Mutations in a minibinder against spinach ILITYHIA-like protein

The target was Protein ILITYHIA-like isoform X1 from Spinacia oleracea.

Target sequence: MLKDKLKEEKFPDRESFTKALGRYMIYQIQSDTSSSSLHAQTVSSIVSALQDESSEVRRRALSALKAATKANPTAIMAHVSIFGHVLAERLKDGSTPVKLAAERCAVHAFQLTKGLYSEECALC

Starting binder sequence: DISKIIEDLLKIFKPIAKKYKDKELRKKLKKLYKRFKKAVKNKDGKKQREILRKILYIMIYVFFGPPSSEEVKETLKWAK

Backbone model:
Amino acid sequence: MLKDKLKEEKFPDRESFTKALGRYMIYQIQSDTSSSSLHAQTVSSIVSALQDESSEVRRRALSALKAATKANPTAIMAHVSIFGHVLAERLKDGSTPVKLAAERCAVHAFQLTKGLYSEECALC
Amino acid sequence: DISKIIEDLLKIFKPIAKKYKDKELRKKLKKLYKRFKKAVKNKDGKKQREILRKILYIMIYVFFGPPSSEEVKETLKWAK
């Protein structure tokens, strides 16, 4: 249906691929597992997109991460050490649109998952 | 509304900073909050967002895993 051709279609550019990757990530985390982890390849691909040389690719990856965090906060928090550090670097990004996207993503994540953050940090 | 966002973030962060007993971290957050209030009074939206990003940067390193002592120093230096 919607994700039928991610592997089978050639995308015209990395920006379009990054958008489709974001949709595929959301599909993975919405398939009914409360502690589900993203597939390793999906995590690696998003992390790479967050560090791409193109600011538009980085921006789209942040938008995808924000949407995925809304869709399943627990699944994203399972990879918090990886996503969090890359996200922190995007808050210092040289591109203003990327900085703003990172800001929105980080605020969104803290507002949606503050209970999870508070308990985990309090125990360390 | 940036003011509400910062207040919400500080509500999350204060108990953890208090539990850690990290005086340097609390001092830095107080300084950022004072600068934020000044930016609000001056109606300086750009400065308000800049301060928000610095608070978020600190919070990411605190909540997402304890950074090394060196990473904490780099985080606090950048957030100046």
């Amino acid at each position: 249906m919607l994700k039928d051709k991610l592997k089978e279609e050639k995308f015209p550019d990395r920006e379009s691929f990054t958008k489709a990757l974001g949709r595929y990530m959301i599909y993975q985390i919405q398939s009914d597992t409360s502690s589900s982890s993203l597939h390793a390849q999906t995590v690696s691909s998003i992390v790479s997109a967050l560090q791409d040389e193109s600011s538009e690719v980085r921006r789209r990856a942040l938008s995808a991460l924000k949407a995925a965090t809304k869709a399943n906060p627990t699944a994203i928090m399972a990879h918090v050490s990886i996503f969090g550090h890359v996200l922190a670097e995007r808050l210092k990004d040289g591109s203003t649109p990327v900085k703003l996207a990172a800001e929105r993503c980080a605020v969104h994540a803290f507002q949606l998952t503050k209970g999870l953050y508070s308990e985990e940090c309090a125990l360390c | 509304d940036i003011s509400k966002i910062i207040e919400d973030l500080l509500k999350i962060f204060k108990p953890i900073a208090k539990k850690y007993k990290d005086k340097e971290l609390r001092k830095k957050l107080k300084k950022l909050y004072k600068r934020f209030k000044k930016a609000v009074k001056n109606k300086d939206g750009k400065k308000q967002r800049e301060i928000l990003r610095k608070i978020l940067y600190i919070m990411i390193y605190v909540f997402f895993g304890p950074p090394s002592s060196e990473e904490v120093k780099e985080t606090l230096k950048w957030a100046k």

All structures were predicted, and every binding outcome was computed from them rather than measured.

1. With L56M in place, the target was predicted to be engaged far worse than by the starting design, which remained the parent sequence. In the binder's third helix, L56 had nestled among target L91, E103, A106, V107 and F110. The mutant could not be placed reliably on the target. Methionine is also hydrophobic, so the site may have depended on leucine's compact, branched shape.

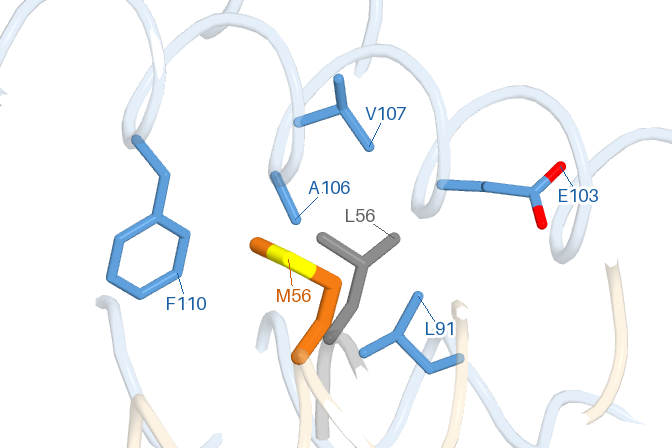
L56M near target L91, E103, A106, V107 and F110, with the old side chain gray, the new one orange and target residues blue. In every panel, a dashed line is a polar contact in that particular model; the text goes by what most predictions agree on, which may be fewer bonds.

2. The modelled interaction between the target and the M59A/F64H mutant suffered badly. In helix 3, M59 had touched target F110, while F64 had met target V80, G84, F110 and Y117. No dependable binding arrangement emerged. Both mutations removed hydrophobic surface, a plausible cause, but their effects could not be separated.

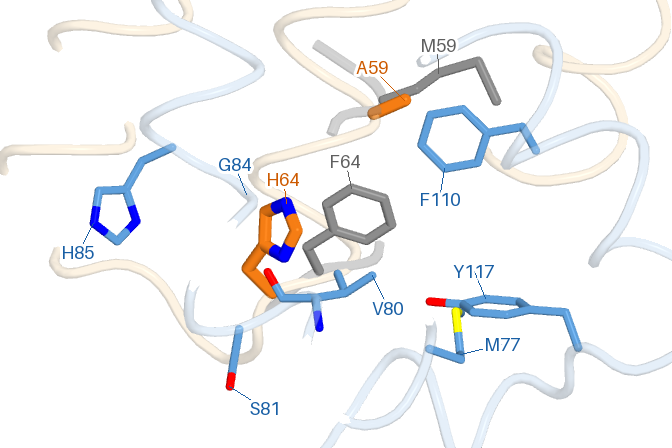
M59A and F64H near target V80, G84, F110 and Y117.

3. When it came to G65F, predicted binding got better. The glycine, in the loop after binder helix 3, had made no lasting contact. Phenylalanine lay against target S81 and H85, and neighbouring binder F64 exchanged target G84 for M77. The ring probably helped by covering surface that glycine could not reach. G65F was carried into the parent sequence.

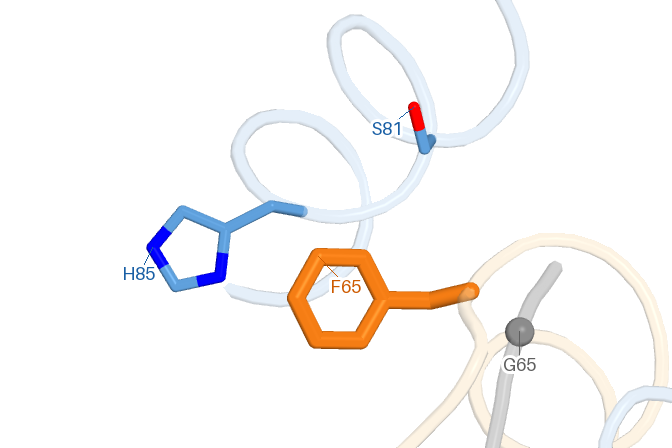
G65F beside target S81 and H85.

4. The F64Y/F65Y mutant, modelled with the target, seemed about as good a binder as the parent sequence and was not kept. At the end of helix 3, Y64 retained target V80 but lost M77 and F110, while Y65 only grazed target S81 and H85. The added hydroxyls were apparently tolerated together, despite the sparser packing.

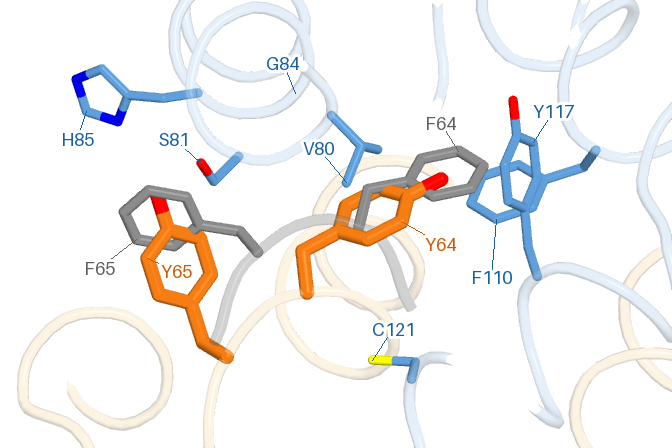
F64Y and F65Y near target V80, S81, H85 and F110.

5. With I12Q and W78Q, computed binding stayed put, as did the parent sequence. In helix 1, Q12 kept isoleucine's contact with target K114 but lost F110. In helix 4, Q78 merely brushed target K92, where tryptophan had rested. Neither hydrophobic side chain appeared essential.

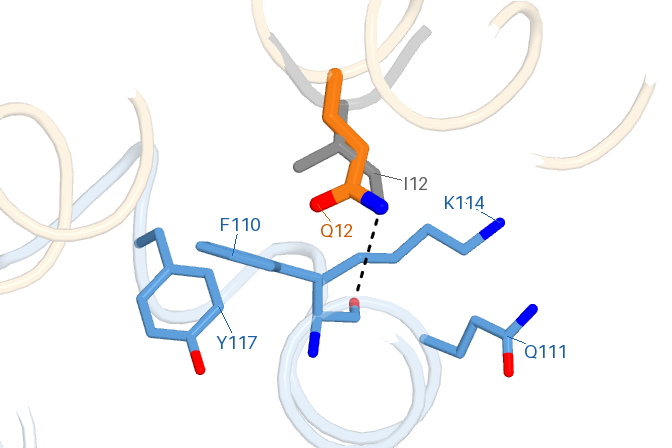
I12Q near target F110, Q111, K114 and Y117.

6. With P15Q in place, the target was engaged less well in the prediction than by the parent sequence. Neither residue at this helix 1 position made steady target contact. Nearby, binder I12 and I16 gained target Y117, and binder K19 hydrogen-bonded to the backbone of target S118. However, binder F63 and F64 both lost target F110, and F64 also lost target M77. Replacing proline may have altered the helix at the expense of more valuable packing.

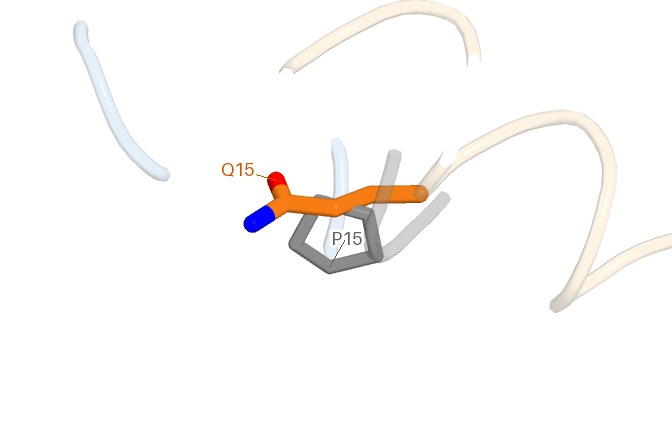
P15Q, with no target residue close enough to draw.

7. The predicted interaction between the target and the I60W mutant suffered. In helix 3, I60 had fitted against target G84, L87, A88 and F110. Tryptophan kept these, added target A109 and hydrogen-bonded to the G84 backbone. Binder Y57 gained target E89 and L91, but binder R53 and L56 both lost L91. The bulky ring probably disturbed its neighbours' fit, a cost that the added contacts did not repay.

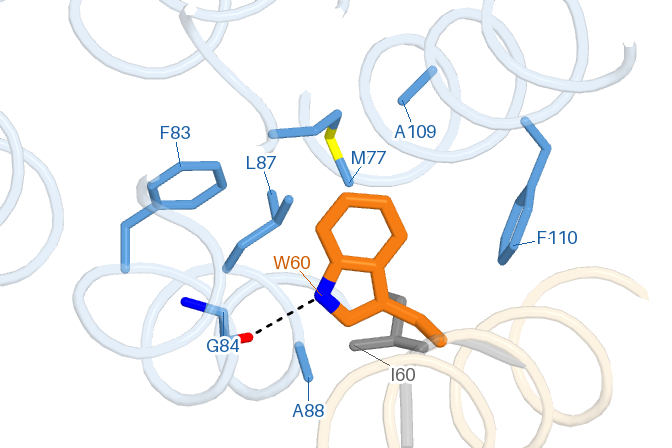
I60W among target G84, L87, A88, A109 and F110.

8. As for K19R, expected binding stayed about where it was, and lysine was retained. In helix 1, K19 had lacked a stable partner, and arginine only skimmed target S118 and C121. Exchanging positive side chains at the fringe of the interface evidently offered little.

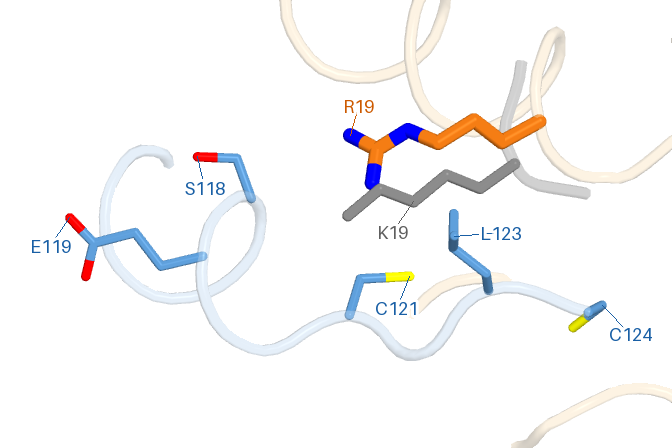
K19R near target S118, E119 and C121.

9. The I60V mutant, modelled in complex, appeared to bind more weakly than the parent sequence. Valine, one carbon smaller, still met target G84, A88 and F110 but no longer reached L87. Binder F64 gained target G84, while binder R53 lost target L91. Together with I60W, this suggested a site sensitive to size in both directions.

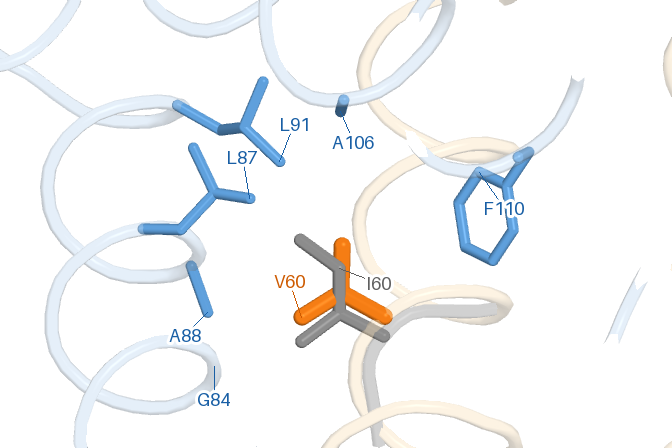
I60V among target G84, L87, A88 and F110.

10. What happened with I60T was that predicted binding fell sharply. Threonine retained target G84 and A88 but lost both L87 and F110. Binder R53 also lost its packing with target L91 and K99, and binder F64 with target M77. Since threonine is close to valine in size, its polar hydroxyl in this hydrophobic patch probably explained the larger penalty. Isoleucine stayed.

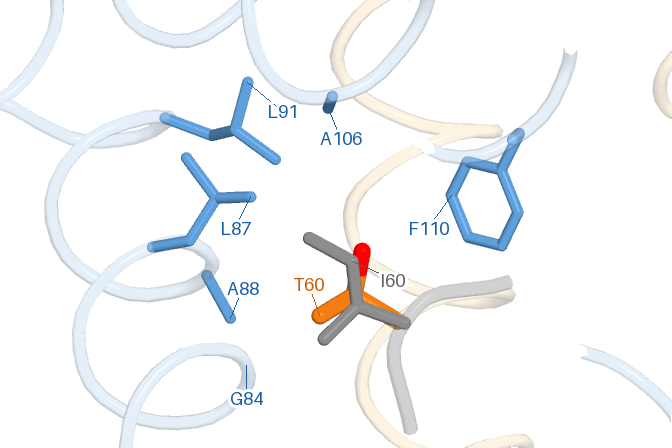
I60T among target G84, L87, A88 and F110.

11. With I16L in place, the modelled target was engaged about as well as by the parent sequence, which was retained. In helix 1, isoleucine had touched target S118 and C121, whereas leucine made no consistent contact. That packing therefore seemed dispensable.

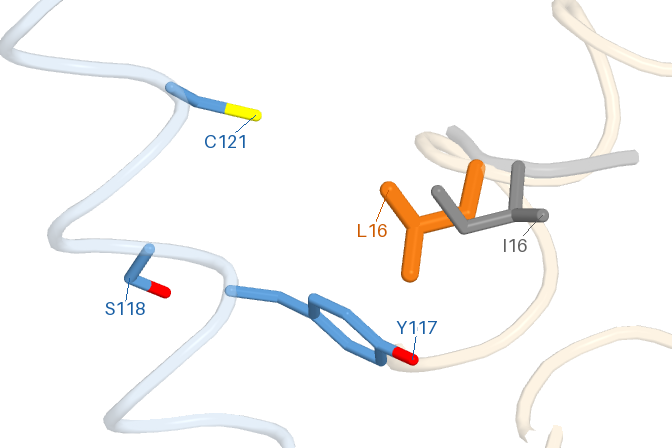
I16L near target Y117, S118 and C121.

12. The computed interaction between the target and the L52H/F65I mutant was essentially unaffected. In helix 3, H52 preserved leucine's packing against target E103 and added a hydrogen bond to it. In the loop, I65 kept target S81 and H85 and added G84. Among other shifts, binder F13 gained target F110 and K114, while binder R53 and L56 lost target L91. Gains and losses may have cancelled, and neither mutation was adopted.

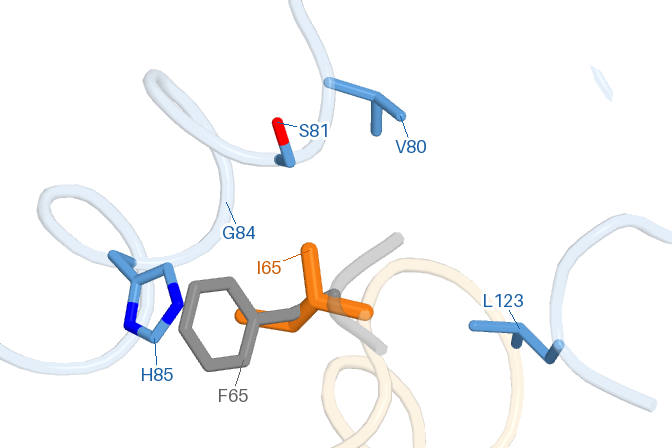
F65I near target S81, G84 and H85.

13. When it came to F64W, predicted binding improved. At the end of helix 3, tryptophan kept phenylalanine's contacts with target M77, V80 and F110 and extended to G84, L87 and A109. Binder Y57 also gained a hydrogen bond to target E89. This broad, mostly nonpolar patch seemed to have room for the large ring that position 60 had accommodated poorly. F64W joined G65F in the parent sequence.

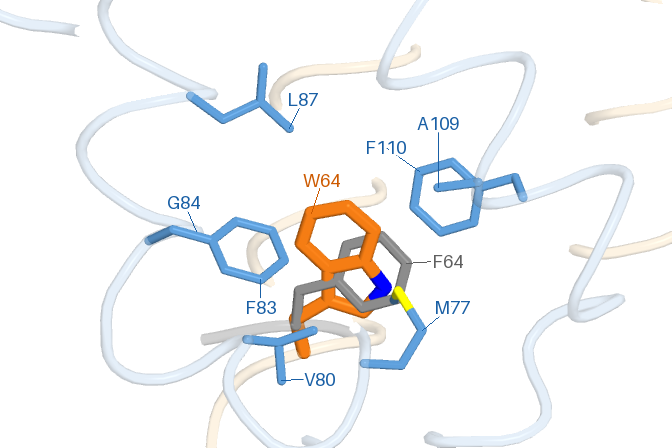
F64W among target M77, V80, G84, L87, A109 and F110.

14. The W78Y mutant, modelled with the target, seemed no different as a binder and was not carried forward. Tyrosine in helix 4 gave up tryptophan's contact with target K92. As in the mutant containing W78Q, that contact appeared to matter little.

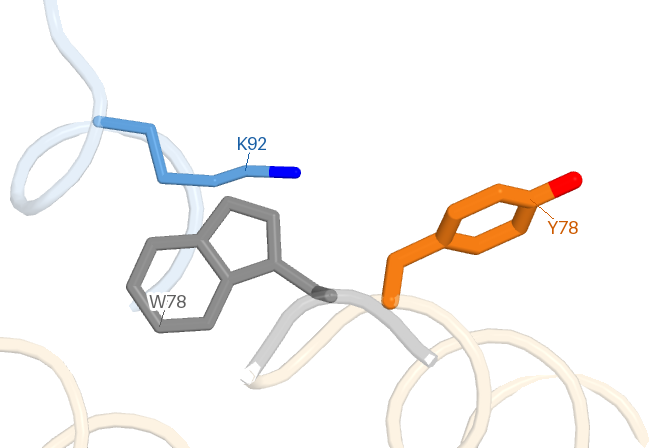
W78Y beside target K92.

15. With K21P and E71A, computed binding went up, and both entered the parent sequence. Position 21 lay in a binder loop and position 71 in helix 4. Neither had a steady target partner before or after, so contacts did not explain the gain. Proline can stiffen a loop and alanine favors helices, but neither mutation was tested alone.

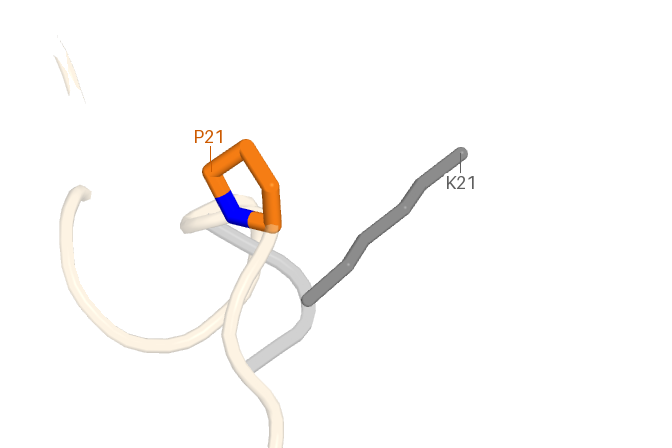
K21P, with the old binder laid onto the new pose and no target residue close enough to draw.

16. With P15Q and Y61I in place, the target was predicted to be engaged worse than by the parent sequence. In helix 3, Y61 had rested against target H85 and A88 and hydrogen-bonded to H85. Isoleucine lost that bond and scarcely reached either residue, while position 15 still lacked a steady contact. Losing tyrosine plausibly hurt, but P15Q had already been unfavorable alone, so Y61I could not be singled out.

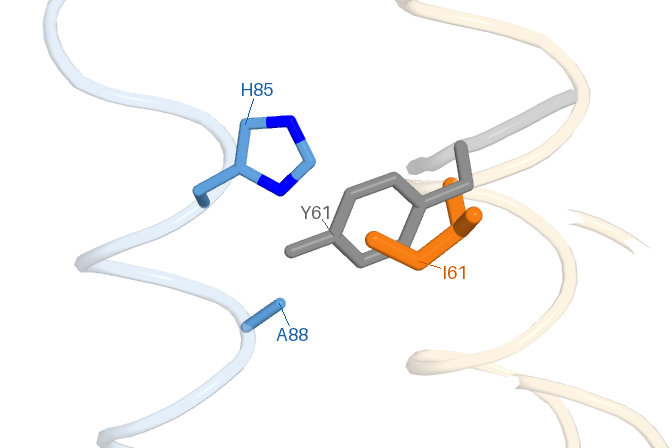
Y61I beside target H85 and A88.

17. The modelled interaction between the target and the L56F mutant suffered. Phenylalanine kept leucine's contacts with target E103, A106, V107 and F110 but lost L91. Binder I5 shifted from target V107 to Q111, binder L9 gained target F110 and Q111, and binder R49 lost its packing against target E103. As with L56M, hydrophobicity without leucine's shape seemed insufficient.

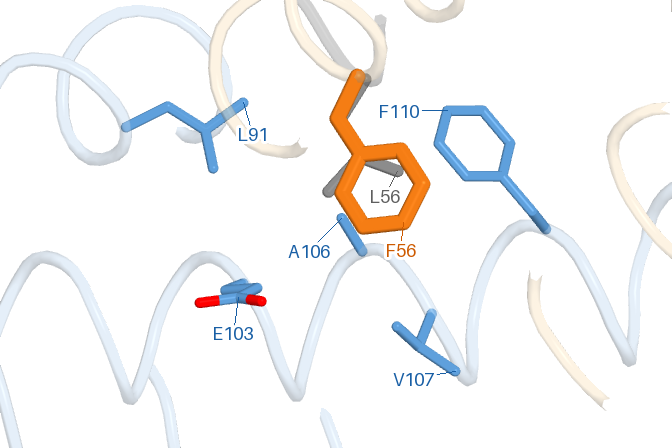
L56F among target L91, E103, A106, V107 and F110.

The best design was mutant 15, which carried K21P, F64W, G65F and E71A. It was predicted to bind far better than the starting design, with a confidently modelled interface.

Final binder sequence: DISKIIEDLLKIFKPIAKKYPDKELRKKLKKLYKRFKKAVKNKDGKKQREILRKILYIMIYVFWFPPSSEAVKETLKWAK

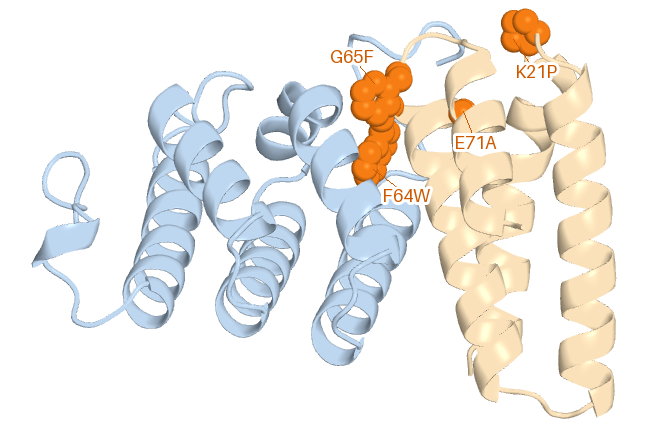
The final complex, with the target pale blue, the binder pale orange and the side chains changed by K21P, F64W, G65F and E71A as orange spheres.

Overall, the predictions favored a binder whose third helix covered the hydrophobic surface around target L87, L91, V107 and F110. At its centre, binder L56 and I60, both branched and nonpolar, outperformed every replacement tried. Position 64 did best with tryptophan. Position 65 benefited from phenylalanine over glycine, although tyrosine and isoleucine were tolerated in double mutants.

Around this core, binder R49 and R53 formed salt bridges with target E103, and binder Y61 hydrogen-bonded to target H85, though none was tested individually. Binder positions 12, 16, 19 and 78 accepted the substitutions tried, and P21 and A71 were favored as a pair. The predictions argued against reshaping L56, making position 60 larger, smaller or polar, introducing P15Q, or stripping hydrophobic surface from positions 59 and 64 together.